# Design review: a minibinder against a carboxymuconolactone decarboxylase family protein

The target was a bacterial protein of the carboxymuconolactone decarboxylase family.

Target sequence: MATTIPAHRLQLPEVAPRQYGAVARLSAANPLDPALGDLIDIRASQINGCAFCLDMHWKEAKERGETDERLYMIAAWREATCYDARERAAFALTEAVTLIADGGVPDDVWAQVEDEFDPEEIGALLFGIATINVYNRLNVAVQTEPGHYVPGMFA

Starting binder, 93 residues: GKKYSYDFKELEEDDLAALVKWLFYRAYHILGNKKLREKGVELSEKIEDGEVTALEAGKEFVRAIAEAAKNGEVDKKNAEEAIEAILDVIENR

In silico complex, binder last:
């Protein structure tokens, strides 16, 4: 039984540079705490199976000071004891918005988010989650090759 | 892609910067050279810090690739491909 490694299909930034730039500007405009942003980006990337985004954001998180423990437990954040209430609310929202077709954002998830974040912060969370989902979808669709990211490359 | 080529001449500085940083990533990925990887990171950070324009950074990276190829540090054919991709963007402005 043979296993084939996915091949990169299309260089999106080269064929759609204005759209690529617009998503980059959307990302840069977000006032979300970068450390929290790393966690959101990793969780969404795990759910969507985007290896390129996962490689990038895991490395950025490490560069910013995240511990190995906090990183490898993200996929099991419900059981893990190393996240605070704000981080847990952000994870819950990330999963609900990423899997939006499964039933939207449940009222109890929304209430949890409101307990920890003010309206401006909730806006930042929603746009952060939406933005990583844009990147996940695009990179998975074109099979962007993972594993080669170096922190600072897309500063 | 080439049949739907974009006219890079009209890109605003922010869009050009994002594209050039991607081209640095693509170039060192193809070439596999540690010095070029470090140069790409350095130039991307300088663009973000406002120390150089995307155009200036692109030209500097092309020179670094050409020097590595001249010194036998990277595959010449791959170097030519990487240089061409960058020049297509920065010289069609």
């Amino acid at each position: 039984m043979a296993t084939t490694i996915p091949a990169h299909r299309l260089q999106l930034p080269e064929v759609a540079p204005r759209q690529y730039g617009a998503v980059a500007r959307l990302s840069a405009a977000n006032p979300l705490d970068p450390a929290l942003g790393d966690l959101i980006d990793i969780r969404a990337s795990q759910i969507n199976g985007c290896a390129f985004c996962l490689d990038m954001h895991w490395k950025e998180a490490k560069e910013r000071g995240e511990t190995d423990e906090r990183l490898y437990m993200i996929a099991a954040w419900r059981e893990a004891t190393c996240y605070d209430a704000r981080e847990r609310a952000a994870f819950a929202l990330t999963e609900a918005v990423t899997l939006i077709a499964d039933g939207g954002v449940p009222d109890d998830v929304w209430a949890q988010v409101e307990d920890e974040f003010d309206p401006e912060e909730i806006g930042a969370l929603l746009f952060g989650i939406a933005t990583i989902n844009v990147y996940n979808r695009l990179n998975v669709a074109v099979q962007t090759e993972p594993g080669h990211y170096v922190p600072g490359m897309f500063a | 892609g080439k049949k739907y080529s974009y006219d890079f001449k009209e890109l605003e500085e922010d869009d050009l910067a994002a594209l050039v940083k991607w081209l640095f990533y693509r170039a060192y990925h193809i070439l596999g050279n540690k010095k070029l990887r470090e140069k790409g990171v350095e130039l991307s950070e300088k663009i973000e810090d406002g120390e150089v324009t995307a155009l200036e950074a692109g030209k500097e990276f092309v020179r670094a690739i050409a020097e590595a190829a001249k010194n036998g540090e990277v595959d010449k054919k791959n170097a030519e491909e990487a240089i061409e991709a960058i020049l297509d963007v920065i010289e069609n402005r």

The site had two main parts: a largely helical stretch from target H8 to R25, and the C-terminal loop from T144 to A155, with F52 nearby. The binder's N-terminal loop lay against the first, its helix 2 against the second, and its helix 1 reached both.

All structures and binding outcomes here were computed, and none was measured. Each design was compared with the reference, the best design up to that point. Changes always refer to binder residues.

## 1. E10S

E10S left the binder about as potent as the starting reference in predicted binding. Serine replaced the salt bridge to target R18 with a hydrogen bond and kept the backbone hydrogen bond, suggesting that the charge was dispensable. E10 stayed.

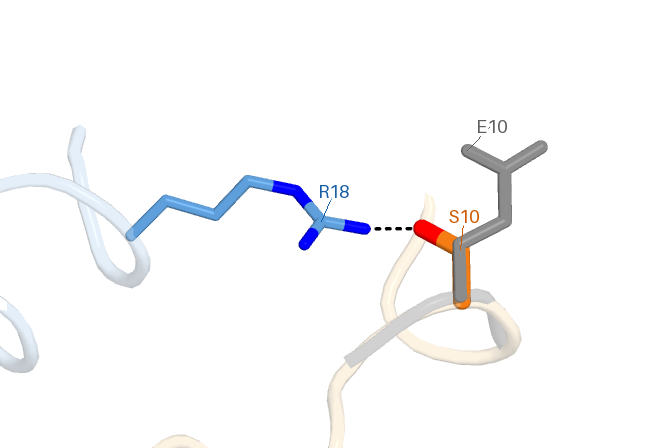
E10S beside target R18, with the old side chain in gray, the new one in orange and the target in blue. Only one of the repeated predictions is pictured each time, with dashes for its possible hydrogen bonds; the text goes by what most predictions agree on, which may be fewer bonds.

## 2. Y6F

For the Y6F variant, predicted affinity stayed level. Tyrosine had touched target P17 and R18 and hydrogen-bonded to R18. Phenylalanine, lacking the hydroxyl, kept only the P17 contact, so that bond apparently added little. Y6 was retained.

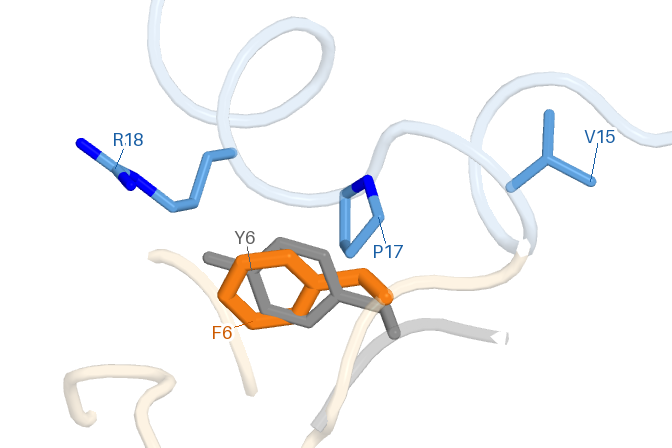
Y6F with target V15, P17 and R18.

## 3. V41Y

The computed binding outlook for V41Y was negative. In helix 2, valine had rested against target V150, G152 and M153. The variant could not be placed reliably, so crowding by the larger ring was only a possible explanation. V41 stayed.

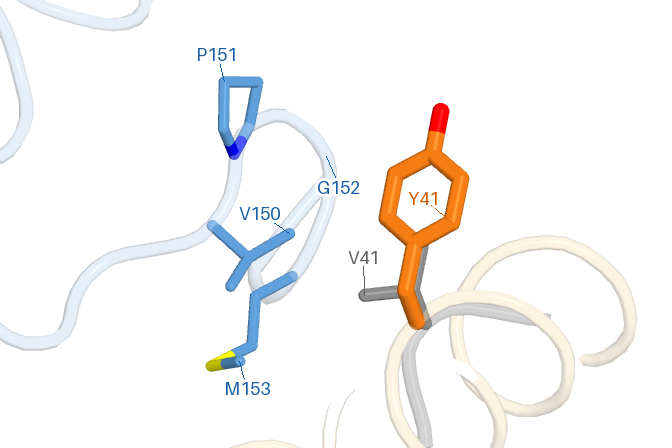
V41Y with target V150, P151, G152 and M153.

## 4. K21L

After K21L, the binder was predicted to bind more loosely, and the change was dropped. The helix 1 lysine had lain against target F154. Branched leucine may have fitted that ring less well, but no dependable pose emerged to show this.

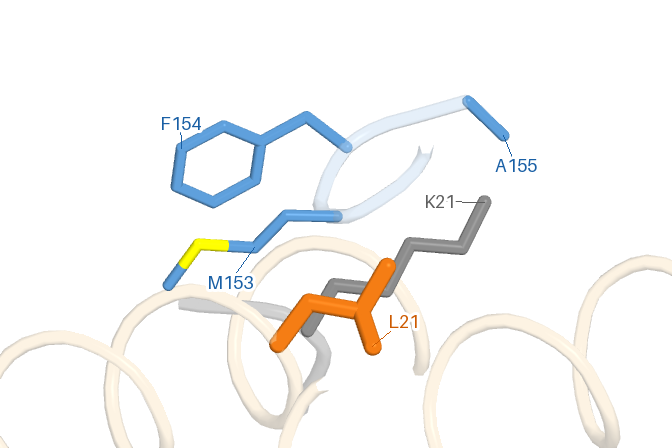
K21L with target M153, F154 and A155.

## 5. F8H, L11I and K21H

Together, F8H, L11I and K21H made the binder less potent in modelled binding. In the reference, F8 had touched target P17, L11 target P17 and R18, and K21 target F154. The variant's placement was uncertain and no single change could be blamed. None was kept.

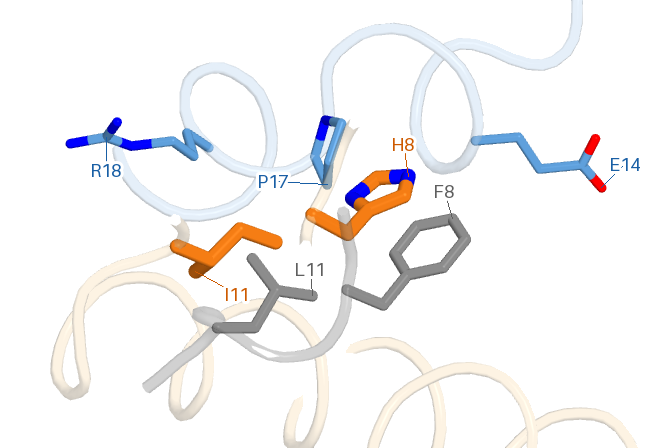
F8H and L11I with target E14, P17 and R18.

## 6. A18V

For the A18V variant, predicted affinity rose, and it became the reference. The helix 1 alanine had reached only target Y20, whereas valine also reached A24, probably filling spare room with its two extra methyl groups. Elsewhere, binder Y4 gained contact with target V15, and binder W22 lost contact with target Y20.

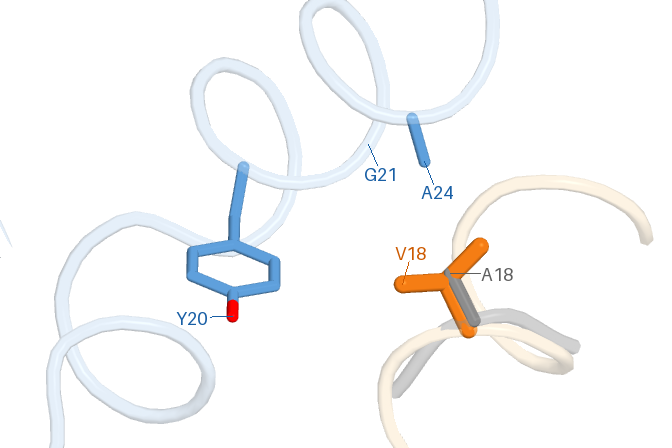
A18V with target Y20, G21 and A24.

## 7. Y25R, V41Q and E48F

With Y25R, V41Q and E48F, the computed binding outlook was strongly negative. All three positions faced the target's C-terminal loop. Y25 had nestled among target F52, H148, M153 and F154 and hydrogen-bonded to the E145 backbone. Putting a charge in that largely nonpolar setting was a plausible cost, but the variant had no trustworthy pose and the changes could not be separated. All were dropped.

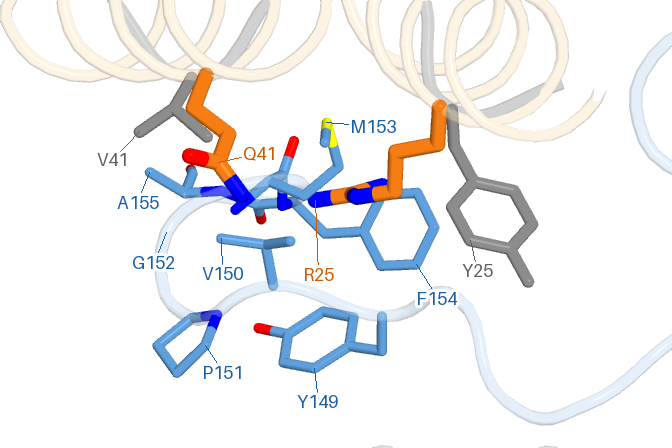
Y25R and V41Q laid onto the earlier design's pose, with target Y149 through A155.

## 8. K21Y

After K21Y, the binder was expected to bind much as before. Tyrosine kept lysine's packing against target F154 and A155 but lost its hydrogen bond to the A155 backbone, while several contacts of the binder's loop shifted. Positive charge thus seemed unnecessary, with the ring perhaps supplying reach that leucine had lacked. K21 stayed.

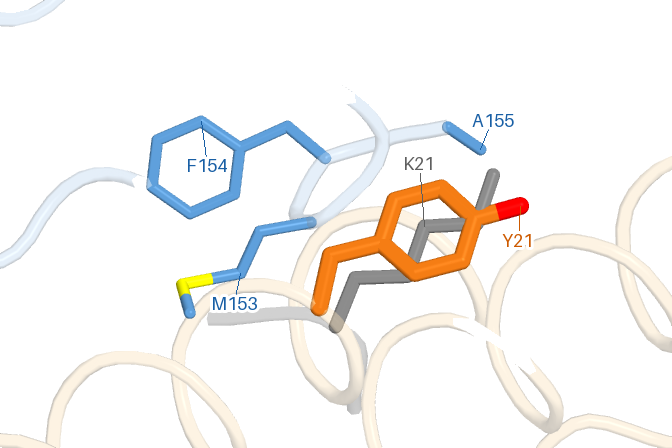
K21Y with target M153, F154 and A155.

## 9. E10T and Y25N

E10T with Y25N reduced predicted binding potency, and neither was kept. Threonine lost both interactions with target R18. Asparagine hydrogen-bonded to the backbone of target H148 and V150 and still touched M153 and F154, but gave up F52 and the E145 bond. The new polar bonds may not have repaid the lost aromatic packing, although E10T could also have contributed.

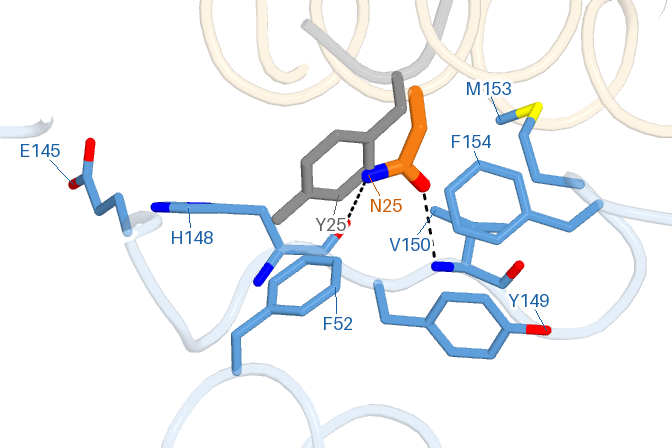
Y25N with target F52, E145, H148, V150, M153 and F154.

## 10. H29I

For the H29I variant, modelled affinity rose, and the change joined A18V in the reference. In helix 1, histidine had touched target E145 and H148, while isoleucine touched only H148. Binder L11 gained target R18, and binder R37 gained target M153 as binder Y28 lost it. These contacts did not clearly explain the improvement.

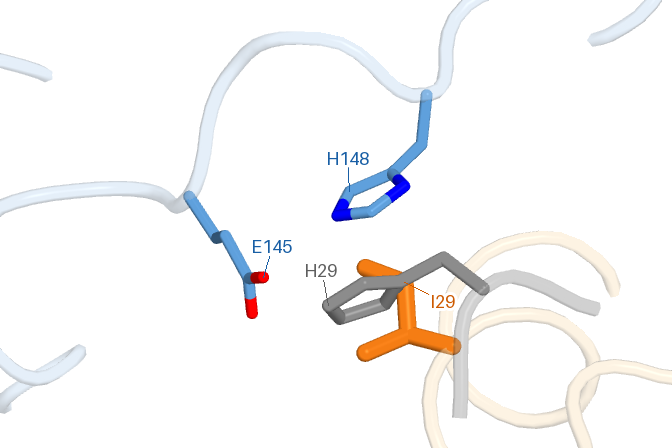
H29I with target E145 and H148.

## 11. W22Y and R37I

The predicted binding outlook for W22Y with R37I was negative, and the reference stood. Tyrosine kept tryptophan's hydrogen bond to target Q11 and its P13 contact but lost H8 and F154. Isoleucine preserved arginine's contacts with target V150 and M153. The smaller ring's failure to span both parts of the site was the likelier cause, though it was not tested alone.

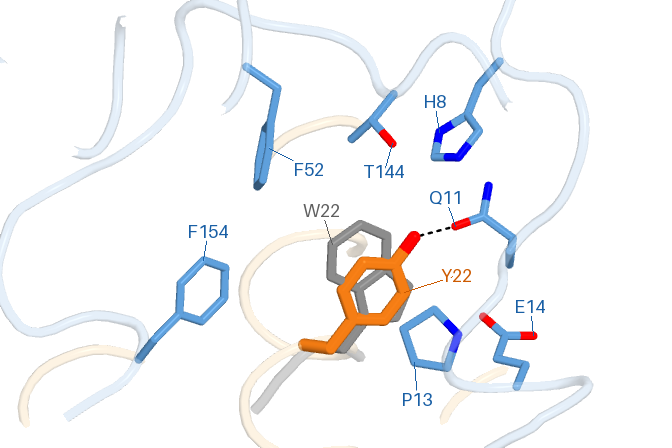
W22Y with target H8, Q11, P13 and F154.

## 12. E10M, K21E and L23F

After E10M, K21E and L23F, the binder was predicted to bind far more loosely. Methionine kept the backbone bond to target R18, and phenylalanine still touched target E14. Glutamate lost lysine's bond to target A155 and only grazed the loop. Repulsion from the target's terminal carboxylate was one possible cause among the three changes, all of which were dropped.

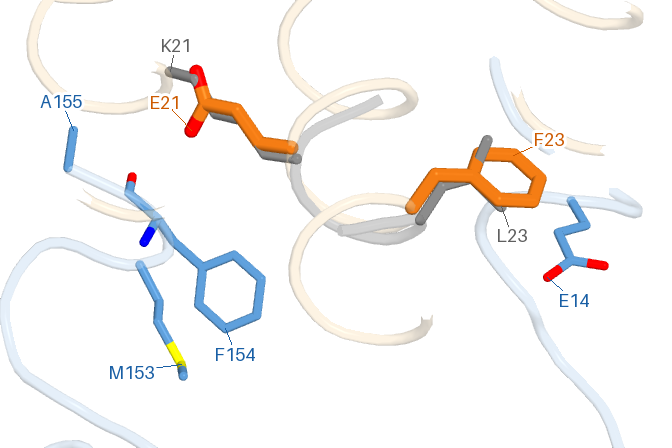
K21E and L23F with target E14, M153, F154 and A155.

## 13. V41L

V41L rendered the binder less potent in computed binding. Valine had touched target G152 and M153, but leucine reached only G152. Together with V41Y, this suggested that the space suited a compact side chain, and valine was retained.

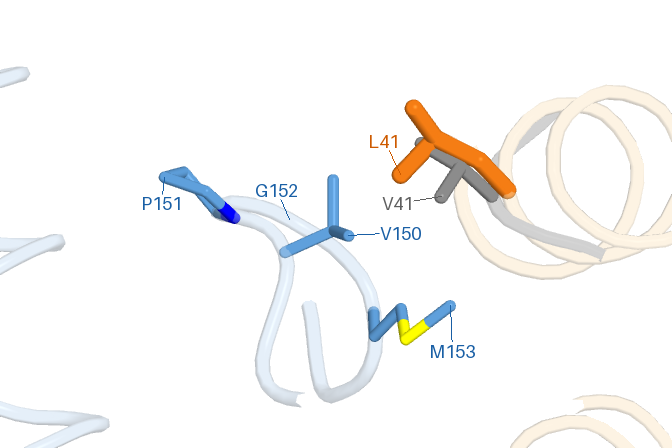
V41L with target V150, P151, G152 and M153.

## 14. L19Y, L23G and E45Y

For the variant with L19Y, L23G and E45Y, predicted affinity fell sharply, and the reference stood. Binder Y19 still touched target P13 and E14, and binder Y45 made fuller contact with target G152 and A155. Glycine lost leucine's contact with target E14 and may have destabilized helix 1, where V18 also lost target A24. Its share of the loss was not isolated.

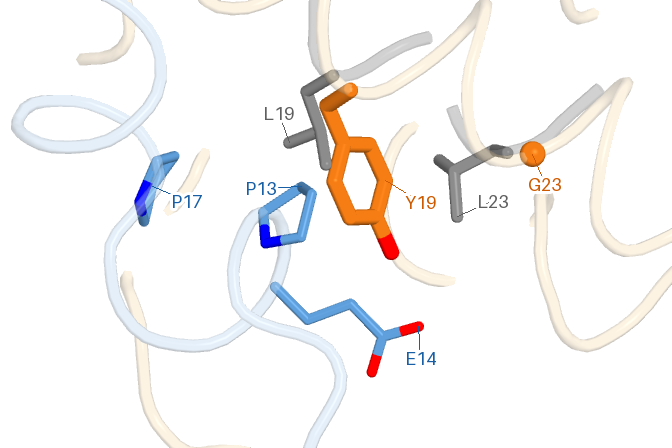
L19Y and L23G with target P13, E14 and P17.

## 15. R37Q and G40A

For R37Q with G40A, the computed binding outlook was positive, and both entered the reference. Glutamine kept target V150 but released M153, which alanine now touched where glycine had made no lasting contact. Binder Y28 gained hydrogen bonds to the backbone of target H148 and V150, while binder K21 and Y25 lost some contacts. Alanine may also have steadied helix 2, but the credit belonged to the pair.

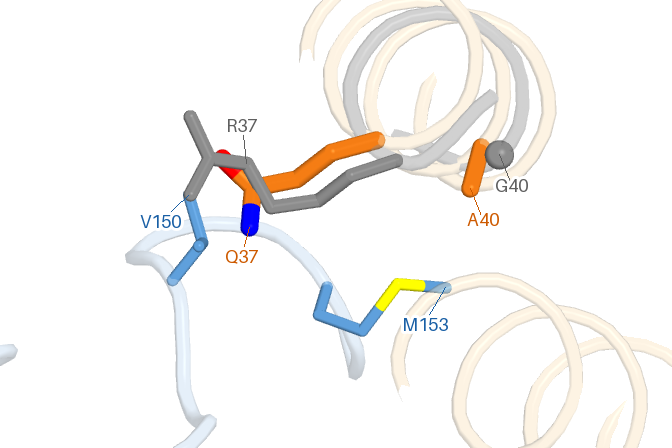
R37Q and G40A with target V150 and M153.

## 16. Y28T, E45Y and E48R

After Y28T, E45Y and E48R, the binder was predicted to bind more tightly, and all three were carried forward. Threonine gave up tyrosine's bonds to the target backbone and only brushed target M153. Binder Y45 settled against target G152 and A155, which glutamate had scarcely reached, and binder R48 kept the A155 contact. Removing two acidic side chains near the target's C-terminus may have outweighed the lost bonds.

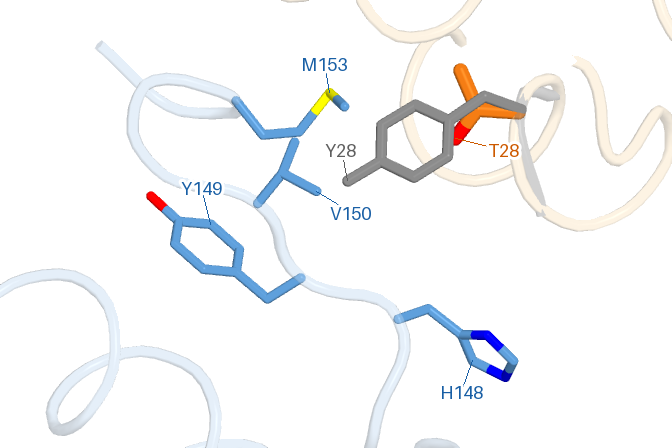
Y28T with target H148, Y149, V150 and M153.

## 17. L23V and R48I

L23V with R48I lowered predicted binding potency, and neither was kept. Leucine had rested against target E14 and arginine against target A155, and their shorter, beta-branched replacements hardly reached those partners. Lost reach at either position could have accounted for the result.

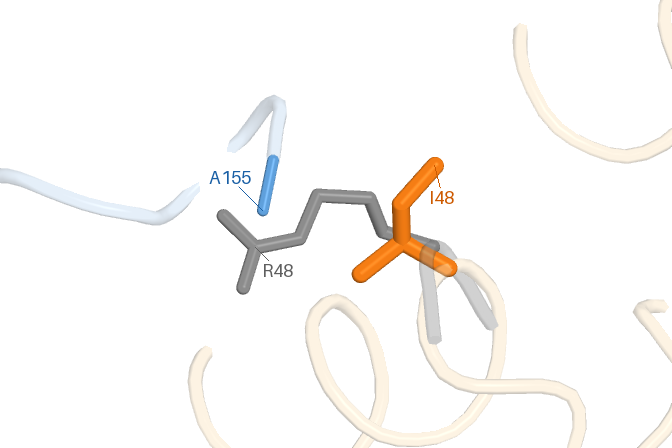
R48I with target A155.

## The final design and what the target wants

The best overall was design 16, carrying A18V, Y28T, H29I, R37Q, G40A, E45Y and E48R. It ranked far above the start in predicted binding, and its interface was modelled with confidence.

Final sequence: GKKYSYDFKELEEDDLAVLVKWLFYRATIILGNKKLQEKAVELSYKIRDGEVTALEAGKEFVRAIAEAAKNGEVDKKNAEEAIEAILDVIENR

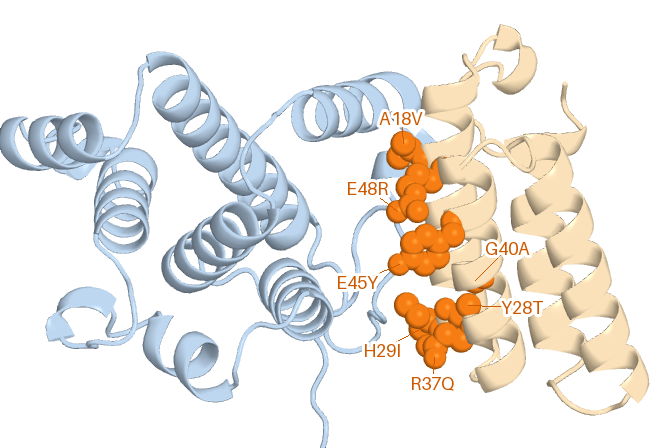
The final complex, with the target in pale blue, the binder in pale orange and side chains that differ from the start as orange spheres.

The predictions favored large aromatics at the center of binder helix 1, with W22 spanning target H8, P13 and F154, and Y25 lying among target F52, H148, M153 and F154. Around them they favored nonpolar valine at binder position 18 and isoleucine at 29, each supported by a single change. Position 21 accepted lysine or tyrosine but fared worse with leucine. The binder's loop tolerated losing the Y6 hydroxyl or the E10 charge.

In binder helix 2, the predictions favored compact valine at 41, against target G152 and M153. They also favored Q37 with A40, and aromatic Y45 and basic R48 near target A155, the last two tested together with T28 in helix 1.

The clearest thing to avoid was a larger side chain at 41. On the weaker evidence of combined changes, the predictions also disfavored shrinking W22, removing the ring at 25, shortening L23 and placing an acidic residue at 21.